# An antibody Fv against a bacterial stress-response A/B barrel protein

The target is a bacterial stress-response A/B barrel domain-containing protein. Its site comprises helical surfaces, a short stretch of strand and neighbouring loops.

Target sequence: MVRHVVMWRLKEDAGGKGRKEYAAMLAGELEGLGGLIPGILSIQAGVDHGCPGEGFDLVLVSDFPDWDALEAYQLHPEHERVRALVAGAAASRAVVDYQIS

Starting Fv: VH: QVQLVQSGAEVKKPGSSVKVSCKASGGTLEYYVVGWVRQAPGQGLEWVGSVIALLDLTNYARKFQGRVTITADKSSNIAYMELTSLRFEDTAVYYCARTTAGDDRRSPGVSGIVYVVWGQGTTVTVSS VL: QSALTQPPSASGSPGQSVTISCTGTYNDDDDENYISWYQQHAGKVPKLMIFEDNRRPSGVPDRFSGSKSGNTASLTVSGLQAEDEADYYCSSFIYENQAIVFGGGTKLTVL

All binding effects and structures described here come from computational prediction, not from experiment. Binder residues carry HC (heavy chain) or LC (light chain), and unprefixed residues belong to the target. Numbering is sequential along each chain. Each variant derives from, and is compared with, the best design so far, called the reference.

## The hydrophobic patch and adjoining strand

Variant 1 combines HC Asp56→Ser, HC Ser107→Leu and LC Tyr95→Trp, and predicted binding is about unchanged. HC Ser56 gives up the CDR-H2 salt bridge to Lys17, and HC Leu107 finds no lasting partner. In CDR-L3, LC Trp95 still covers Ala87, Ala90 and Arg93. The bridge appears dispensable, and the starting design remains the reference.

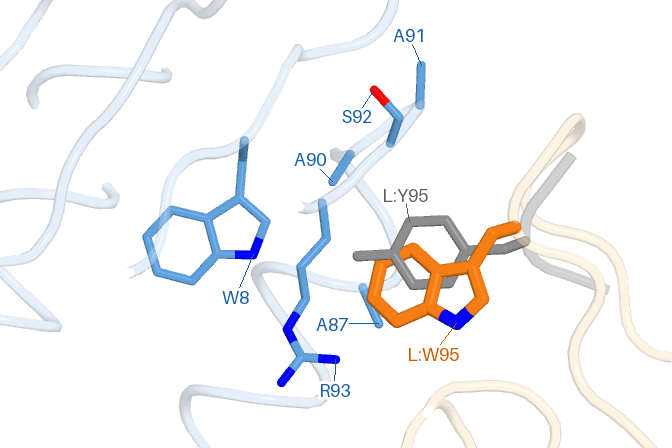
LC Tyr95→Trp near Ala87, Ala90 and Arg93, with the old side chain gray, the new one orange and target residues blue. Here and below, any dashes link polar atoms that lie close in one sampled model; the text follows the consensus of the predictions, so the two can differ.

With HC Leu54→Val, HC Gly112→His and LC Gln98→Trp, variant 2 is expected to be a much weaker binder. It cannot be placed reliably on the target. Possible causes are reduced HC Leu54 packing against Met25 and Glu29, crowding where glycine skirts Glu80 and Ala84, and loss of the LC Gln98 hydrogen bond to the Ala90 backbone.

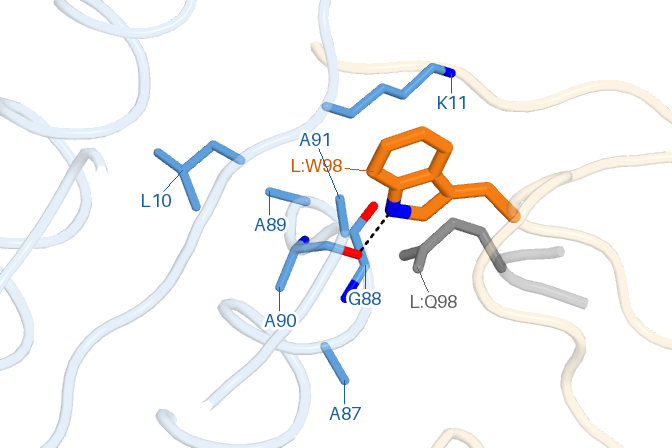
LC Gln98→Trp beside Lys11, Gly88 and Ala90.

Variant 3 alters CDR-H3 through HC Thr99→Lys, HC Thr100→Val and HC Ile113→Val, and the modelled interaction gets far weaker. No dependable binding geometry emerges. In the reference, the threonines graze Ala84 and Arg81 while the isoleucine rests on Ala87. A long, charged lysine may fit poorly beside these alanines.

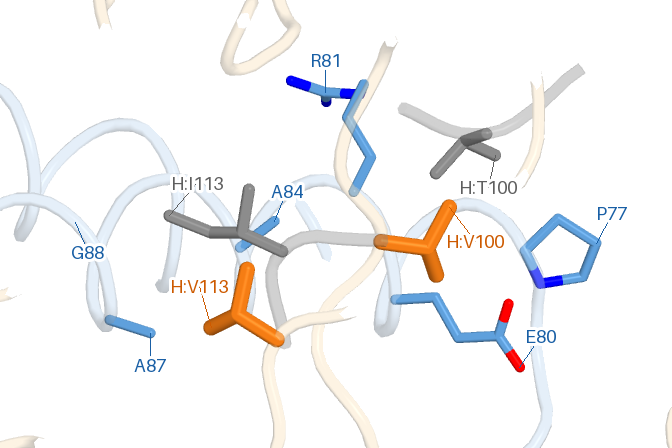
HC Ile113→Val and HC Thr100→Val with Arg81, Ala84 and Ala87.

HC Leu55→Gln, HC Thr99→Ile and HC Ser111→Asn, in variant 4, are expected to hurt greatly, and the docking becomes uncertain. HC Leu55 ordinarily nestles against Tyr22, Met25 and Leu26, a hydrophobic patch that probably suits a polar amide poorly. The serine that hydrogen-bonds to Arg83 is also replaced.

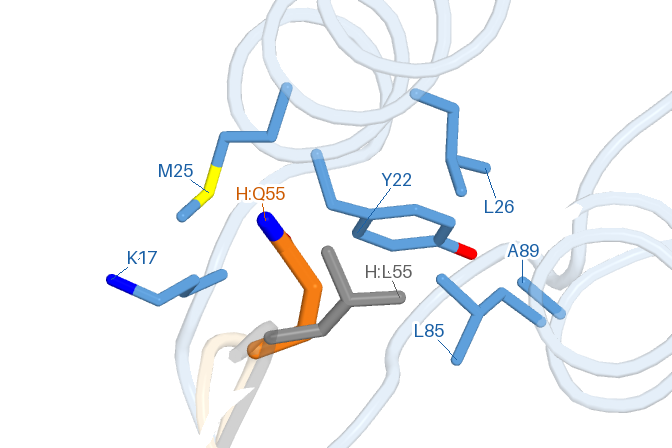
HC Leu55→Gln, overlaid on the reference pose, near Tyr22, Met25 and Leu26.

Variant 5 carries HC Tyr32→Leu, HC Leu55→Arg and LC Tyr95→Gly and is far inferior by the score. Its placement is unresolved, so only the former contacts offer clues. It removes aromatic packing from Arg81 and from the strand, and puts a charge at the position facing the hydrophobic patch.

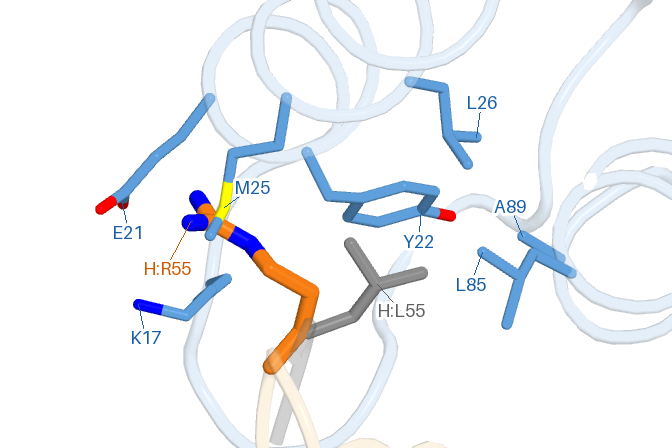
HC Leu55→Arg, superimposed on the reference pose, with Glu21, Tyr22, Met25 and Leu26.

## The charged helical faces and their margins

In variant 6, HC Tyr31→Lys, HC Pro108→Val and HC Ser111→Gly make predicted binding stronger. In CDR-H1, a tyrosine lying against Glu29 and Arg81 gives way to a lysine that forms a salt bridge with Glu29. HC Val108 makes no persistent contact, and HC Gly111 forfeits the hydrogen bond to Arg83. Charge pairing is a plausible, though not isolated, cause. All three mutations enter the reference.

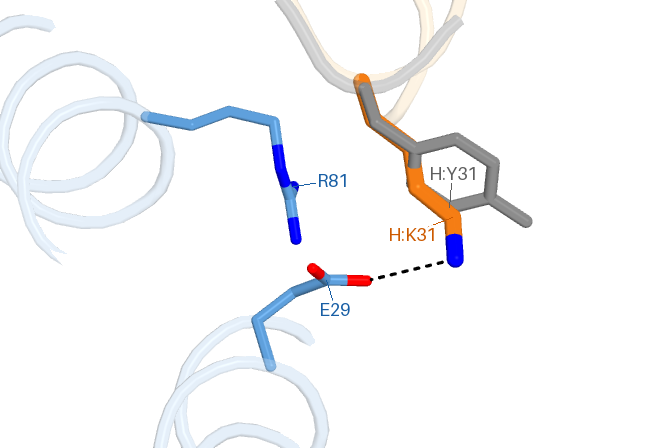
HC Tyr31→Lys beside Glu29 and Arg81.

Variant 7 introduces HC Asp104→Val, HC Arg105→Lys and HC Val110→Gly, and the modelled interaction gets weaker. HC Val104 gains packing against Pro77, the HC Gly110 backbone hydrogen-bonds to Glu80, and HC Lys105 stays unengaged. These added contacts do not explain the decline.

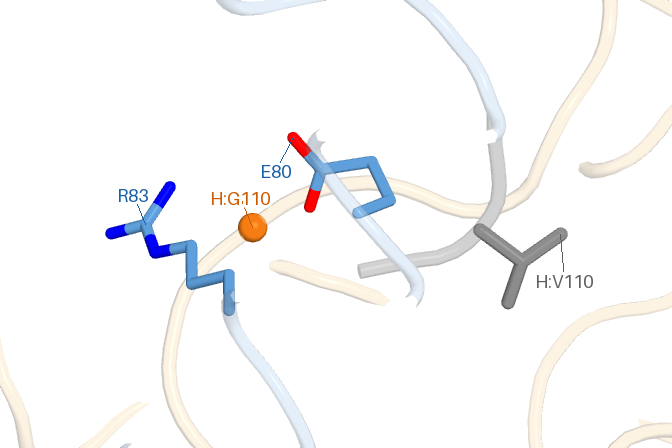
HC Val110→Gly near Glu80 and Arg83, with the reference binder overlaid on the new pose.

HC Arg106→Met, HC Ser107→Lys and LC Tyr95→Leu leave variant 8 about level by the score, and they are not retained. Both CDR-H3 positions have little or no contact before or after. LC Leu95 loses Ala91 but keeps Ala90 and Ser92, suggesting that a sizeable aliphatic side chain can substitute for the ring.

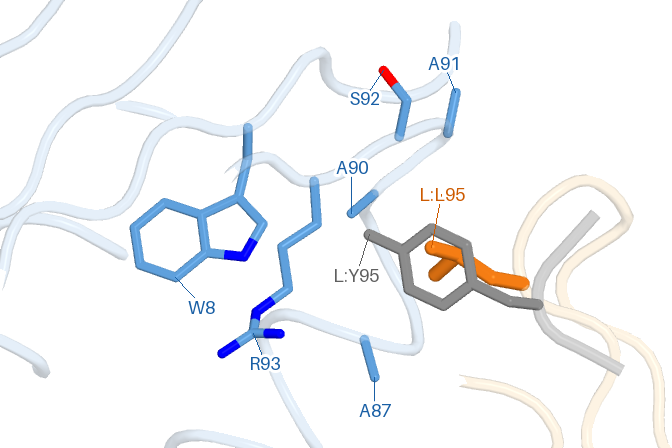
LC Tyr95→Leu alongside Ala90, Ala91, Ser92 and Arg93.

Variant 9, with HC Thr58→Ala, HC Ser107→Lys and HC Gly109→Thr, is expected to be a weaker binder. The backbone hydrogen bond from HC position 58 to Lys11 disappears, as does the HC Asp56 bridge to Lys17. HC Thr109 only brushes Leu75 and Pro77, and HC Lys107 has no stable partner, so apparently nothing compensates.

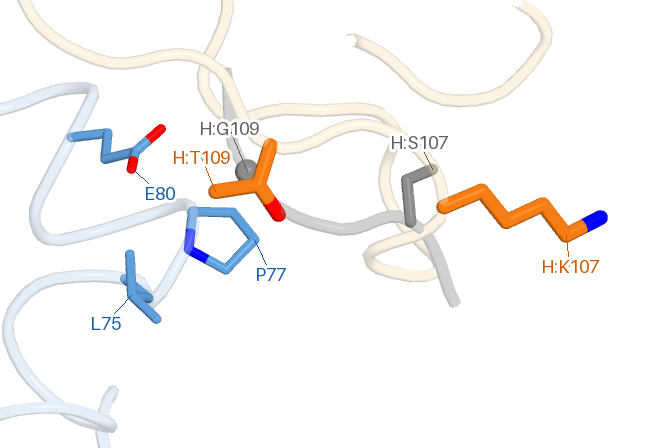
HC Gly109→Thr and HC Ser107→Lys with Leu75, Pro77 and Glu80.

Variant 10 joins HC Ile52→Thr to HC Thr58→Ala and HC Gly109→Thr, and the modelled interaction gets stronger. In CDR-H2, the smaller HC Thr52 keeps Leu85 but leaves Gly88, while the other two positions disengage. HC Lys31 packing on Glu29 and HC Leu54 packing on Met25 also lapse, so contacts do not account for the gain. Comparison with variant 9 points toward HC Thr52, although HC position 107 differs too. This variant becomes the reference.

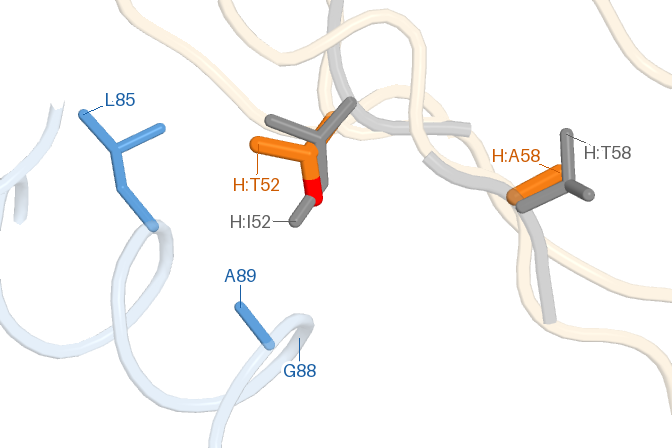
HC Ile52→Thr and HC Thr58→Ala with Leu85, Gly88 and Ala89.

## CDR-H3 and the light chain around Arg83 and Arg93

For variant 11, bearing HC Arg106→Met, HC Ser107→Lys and HC Val114→Ile, predicted binding is much weaker. None of these positions engages the target before or after, yet LC Glu32 loses its bridge to Arg83 and HC Thr109 settles against Glu80. Since the first two mutations are tolerated in variant 8, HC Ile114 may be reshaping the loop.

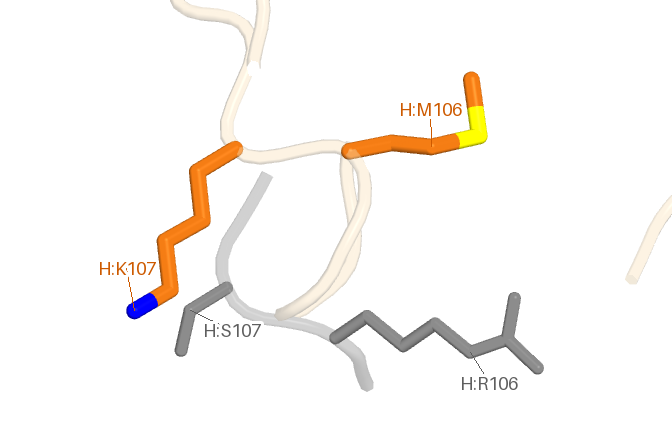
HC Ser107→Lys and HC Arg106→Met, with the reference binder overlaid on the new pose and no target residue near enough to draw.

HC Gly112→Tyr, LC Glu32→Phe and LC Phe93→Val render variant 12 far inferior by the score. HC Tyr112 leans on Arg83 and the binder shifts. LC Phe32 cannot reproduce the glutamate's salt bridges to Arg83 and Arg93, and the shorter LC Val93 no longer reaches Ala87. Lost charge pairing and added bulk could both contribute.

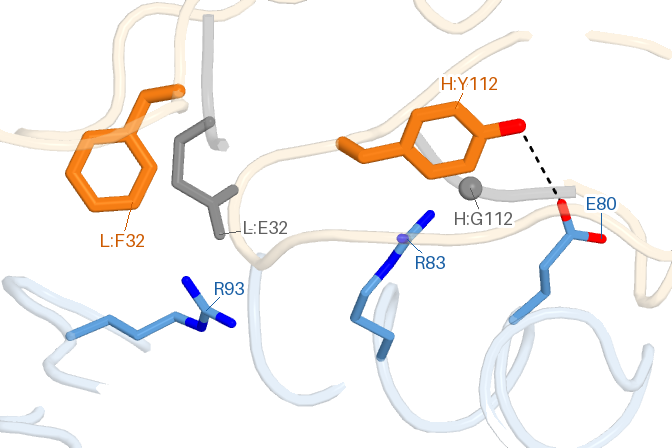
HC Gly112→Tyr and LC Glu32→Phe near Glu80, Arg83 and Arg93, with the reference binder placed on the new pose.

Variant 13 contains HC Asn59→Leu, HC Gly112→Trp and LC Tyr95→Val, which together are expected to hurt severely. No trustworthy complex results. Leucine cannot make the asparagine's hydrogen bonds to Lys11 and the Gly88 backbone, tryptophan may crowd the helix, and valine offers the strand less surface.

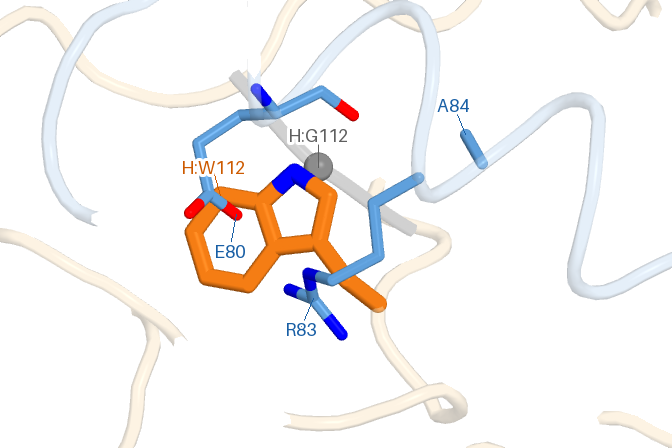
HC Gly112→Trp, overlaid on the reference pose, beside Glu80, Arg83 and Ala84.

With HC Gly112→Trp, LC Asp31→Tyr and LC Phe93→Leu, the modelled interaction of variant 14 gets far weaker. HC Trp112 meets Arg93 instead of the helix that glycine borders. The LC Asp31 salt bridge to Arg93 vanishes, along with LC Phe93 packing on Ala87. Ring contact with the arginine seems insufficient to offset these losses.

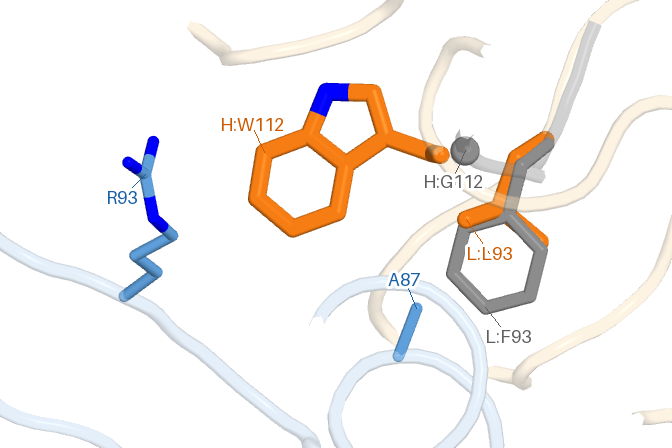
HC Gly112→Trp and LC Phe93→Leu near Ala87 and Arg93, with the reference binder superimposed on the new pose.

## The helical core and its flanking loops

Variant 15 combines HC Tyr32→Ser, LC Tyr34→Leu and LC Phe93→Leu, and predicted binding is weaker. The rings cover Arg81, Arg83 and Ala87, respectively, whereas their smaller replacements only graze the target. HC Lys31 also loses its Glu29 bridge. New packing by HC Thr100 on Arg81 and LC Gln98 on Lys11 apparently falls short of compensating.

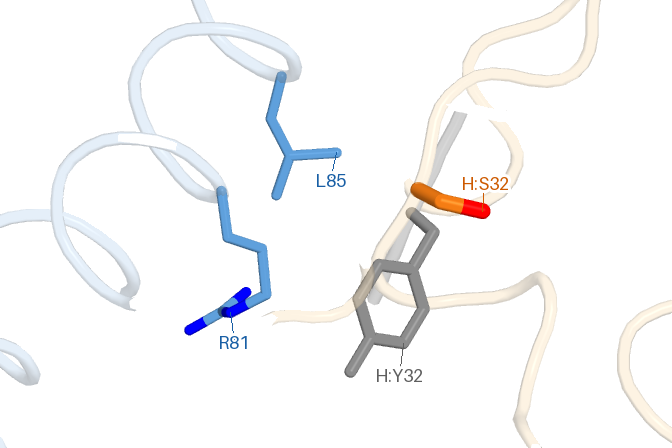
HC Tyr32→Ser beside Arg81 and Leu85.

Carrying HC Leu54→Tyr, HC Asp56→Ile and LC Tyr34→Trp, variant 16 is expected to be a far weaker binder. HC Tyr54 adds Met25 packing and a Glu29 hydrogen bond, HC Ile56 meets Gly15 and Lys17, and LC Trp34 retains Arg83. However, HC Val33 parts from Leu85, HC Leu57 from Tyr22 and HC Ile113 from Ala84. Bulk at the rim may loosen the central fit.

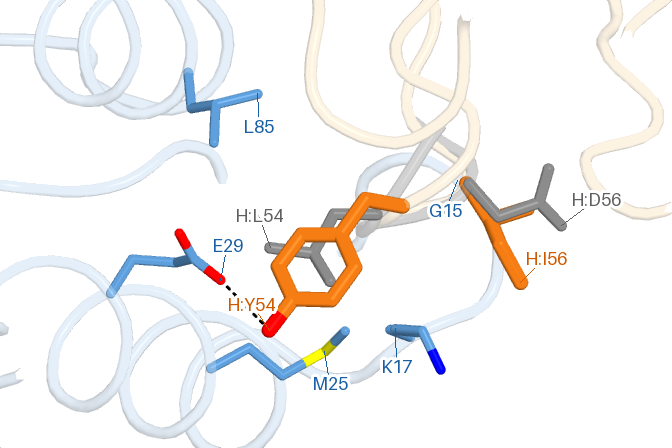
HC Leu54→Tyr and HC Asp56→Ile with Gly15, Lys17, Met25 and Glu29.

Variant 17, comprising HC Leu57→Tyr, HC Thr100→Tyr and LC Glu52→Asp, is greatly inferior by the score. Its bound orientation is uncertain. Tyrosines may overfill the space that HC Leu57 occupies among Lys11, Asp13, Tyr22 and Ala89, or that beside Arg81. The shorter LC Asp52 might miss the glutamate's bridge to Arg83.

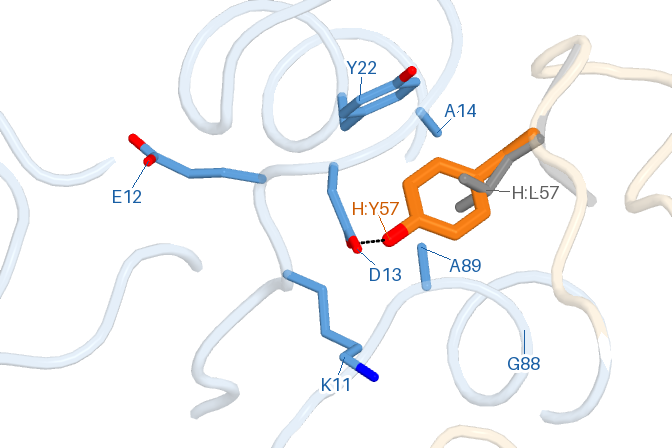
HC Leu57→Tyr among Lys11, Asp13, Tyr22 and Ala89.

In variant 18, HC Tyr32→Phe, HC Gly111→Asn and LC Glu32→Gly make predicted binding much weaker. HC Phe32 preserves the packing against Arg81, and HC Asn111 loses only a glancing contact with Glu80. Removal of the LC Glu32 bridges to Arg83 and Arg93 is the likeliest cause, consistent with variant 12.

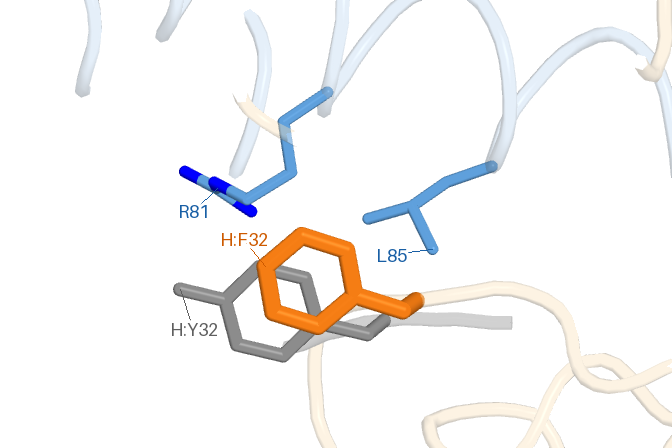
HC Tyr32→Phe next to Arg81 and Leu85.

## The interface as a whole

Variant 10 is the best design and is far superior to the start by the score, although its predicted interface has only moderate confidence. It carries HC Tyr31→Lys, HC Ile52→Thr, HC Thr58→Ala, HC Pro108→Val, HC Gly109→Thr and HC Ser111→Gly.

Final Fv: VH: QVQLVQSGAEVKKPGSSVKVSCKASGGTLEKYVVGWVRQAPGQGLEWVGSVTALLDLANYARKFQGRVTITADKSSNIAYMELTSLRFEDTAVYYCARTTAGDDRRSVTVGGIVYVVWGQGTTVTVSS VL: QSALTQPPSASGSPGQSVTISCTGTYNDDDDENYISWYQQHAGKVPKLMIFEDNRRPSGVPDRFSGSKSGNTASLTVSGLQAEDEADYYCSSFIYENQAIVFGGGTKLTVL

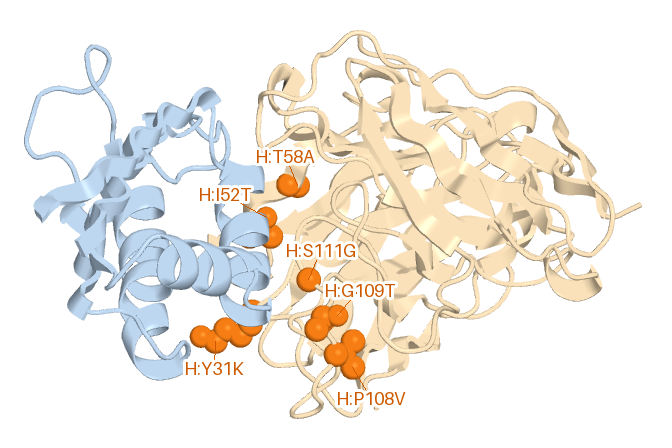
The final complex, with the target pale blue, the binder pale orange and side chains that differ from the start as orange spheres.

The predictions favor a compact, largely hydrophobic centre: HC Leu55 and HC Leu57 around Tyr22, HC Val33 and HC Thr52 at Leu85, and HC Ile113 and LC Phe93 at Ala87. Around it they favor complementary charges, with HC Lys31 facing Glu29 and the acidic LC Asp31, LC Glu32 and LC Glu52 facing Arg83 or Arg93. Aromatic rings at HC position 32 and LC position 34 cover Arg81 and Arg83, while the amides of HC Asn59 and LC Gln98 hydrogen-bond to the target backbone. LC position 95 accepts tyrosine, tryptophan or leucine.

Because the mutations come in groups, individual preferences remain inferences. The predictions argue against enlarging HC Gly112, making HC Leu55 polar, adding bulk to CDR-H2, shrinking LC Phe93 or neutralizing the CDR-L1 acids. They also caution against gaining peripheral contacts at the expense of central packing.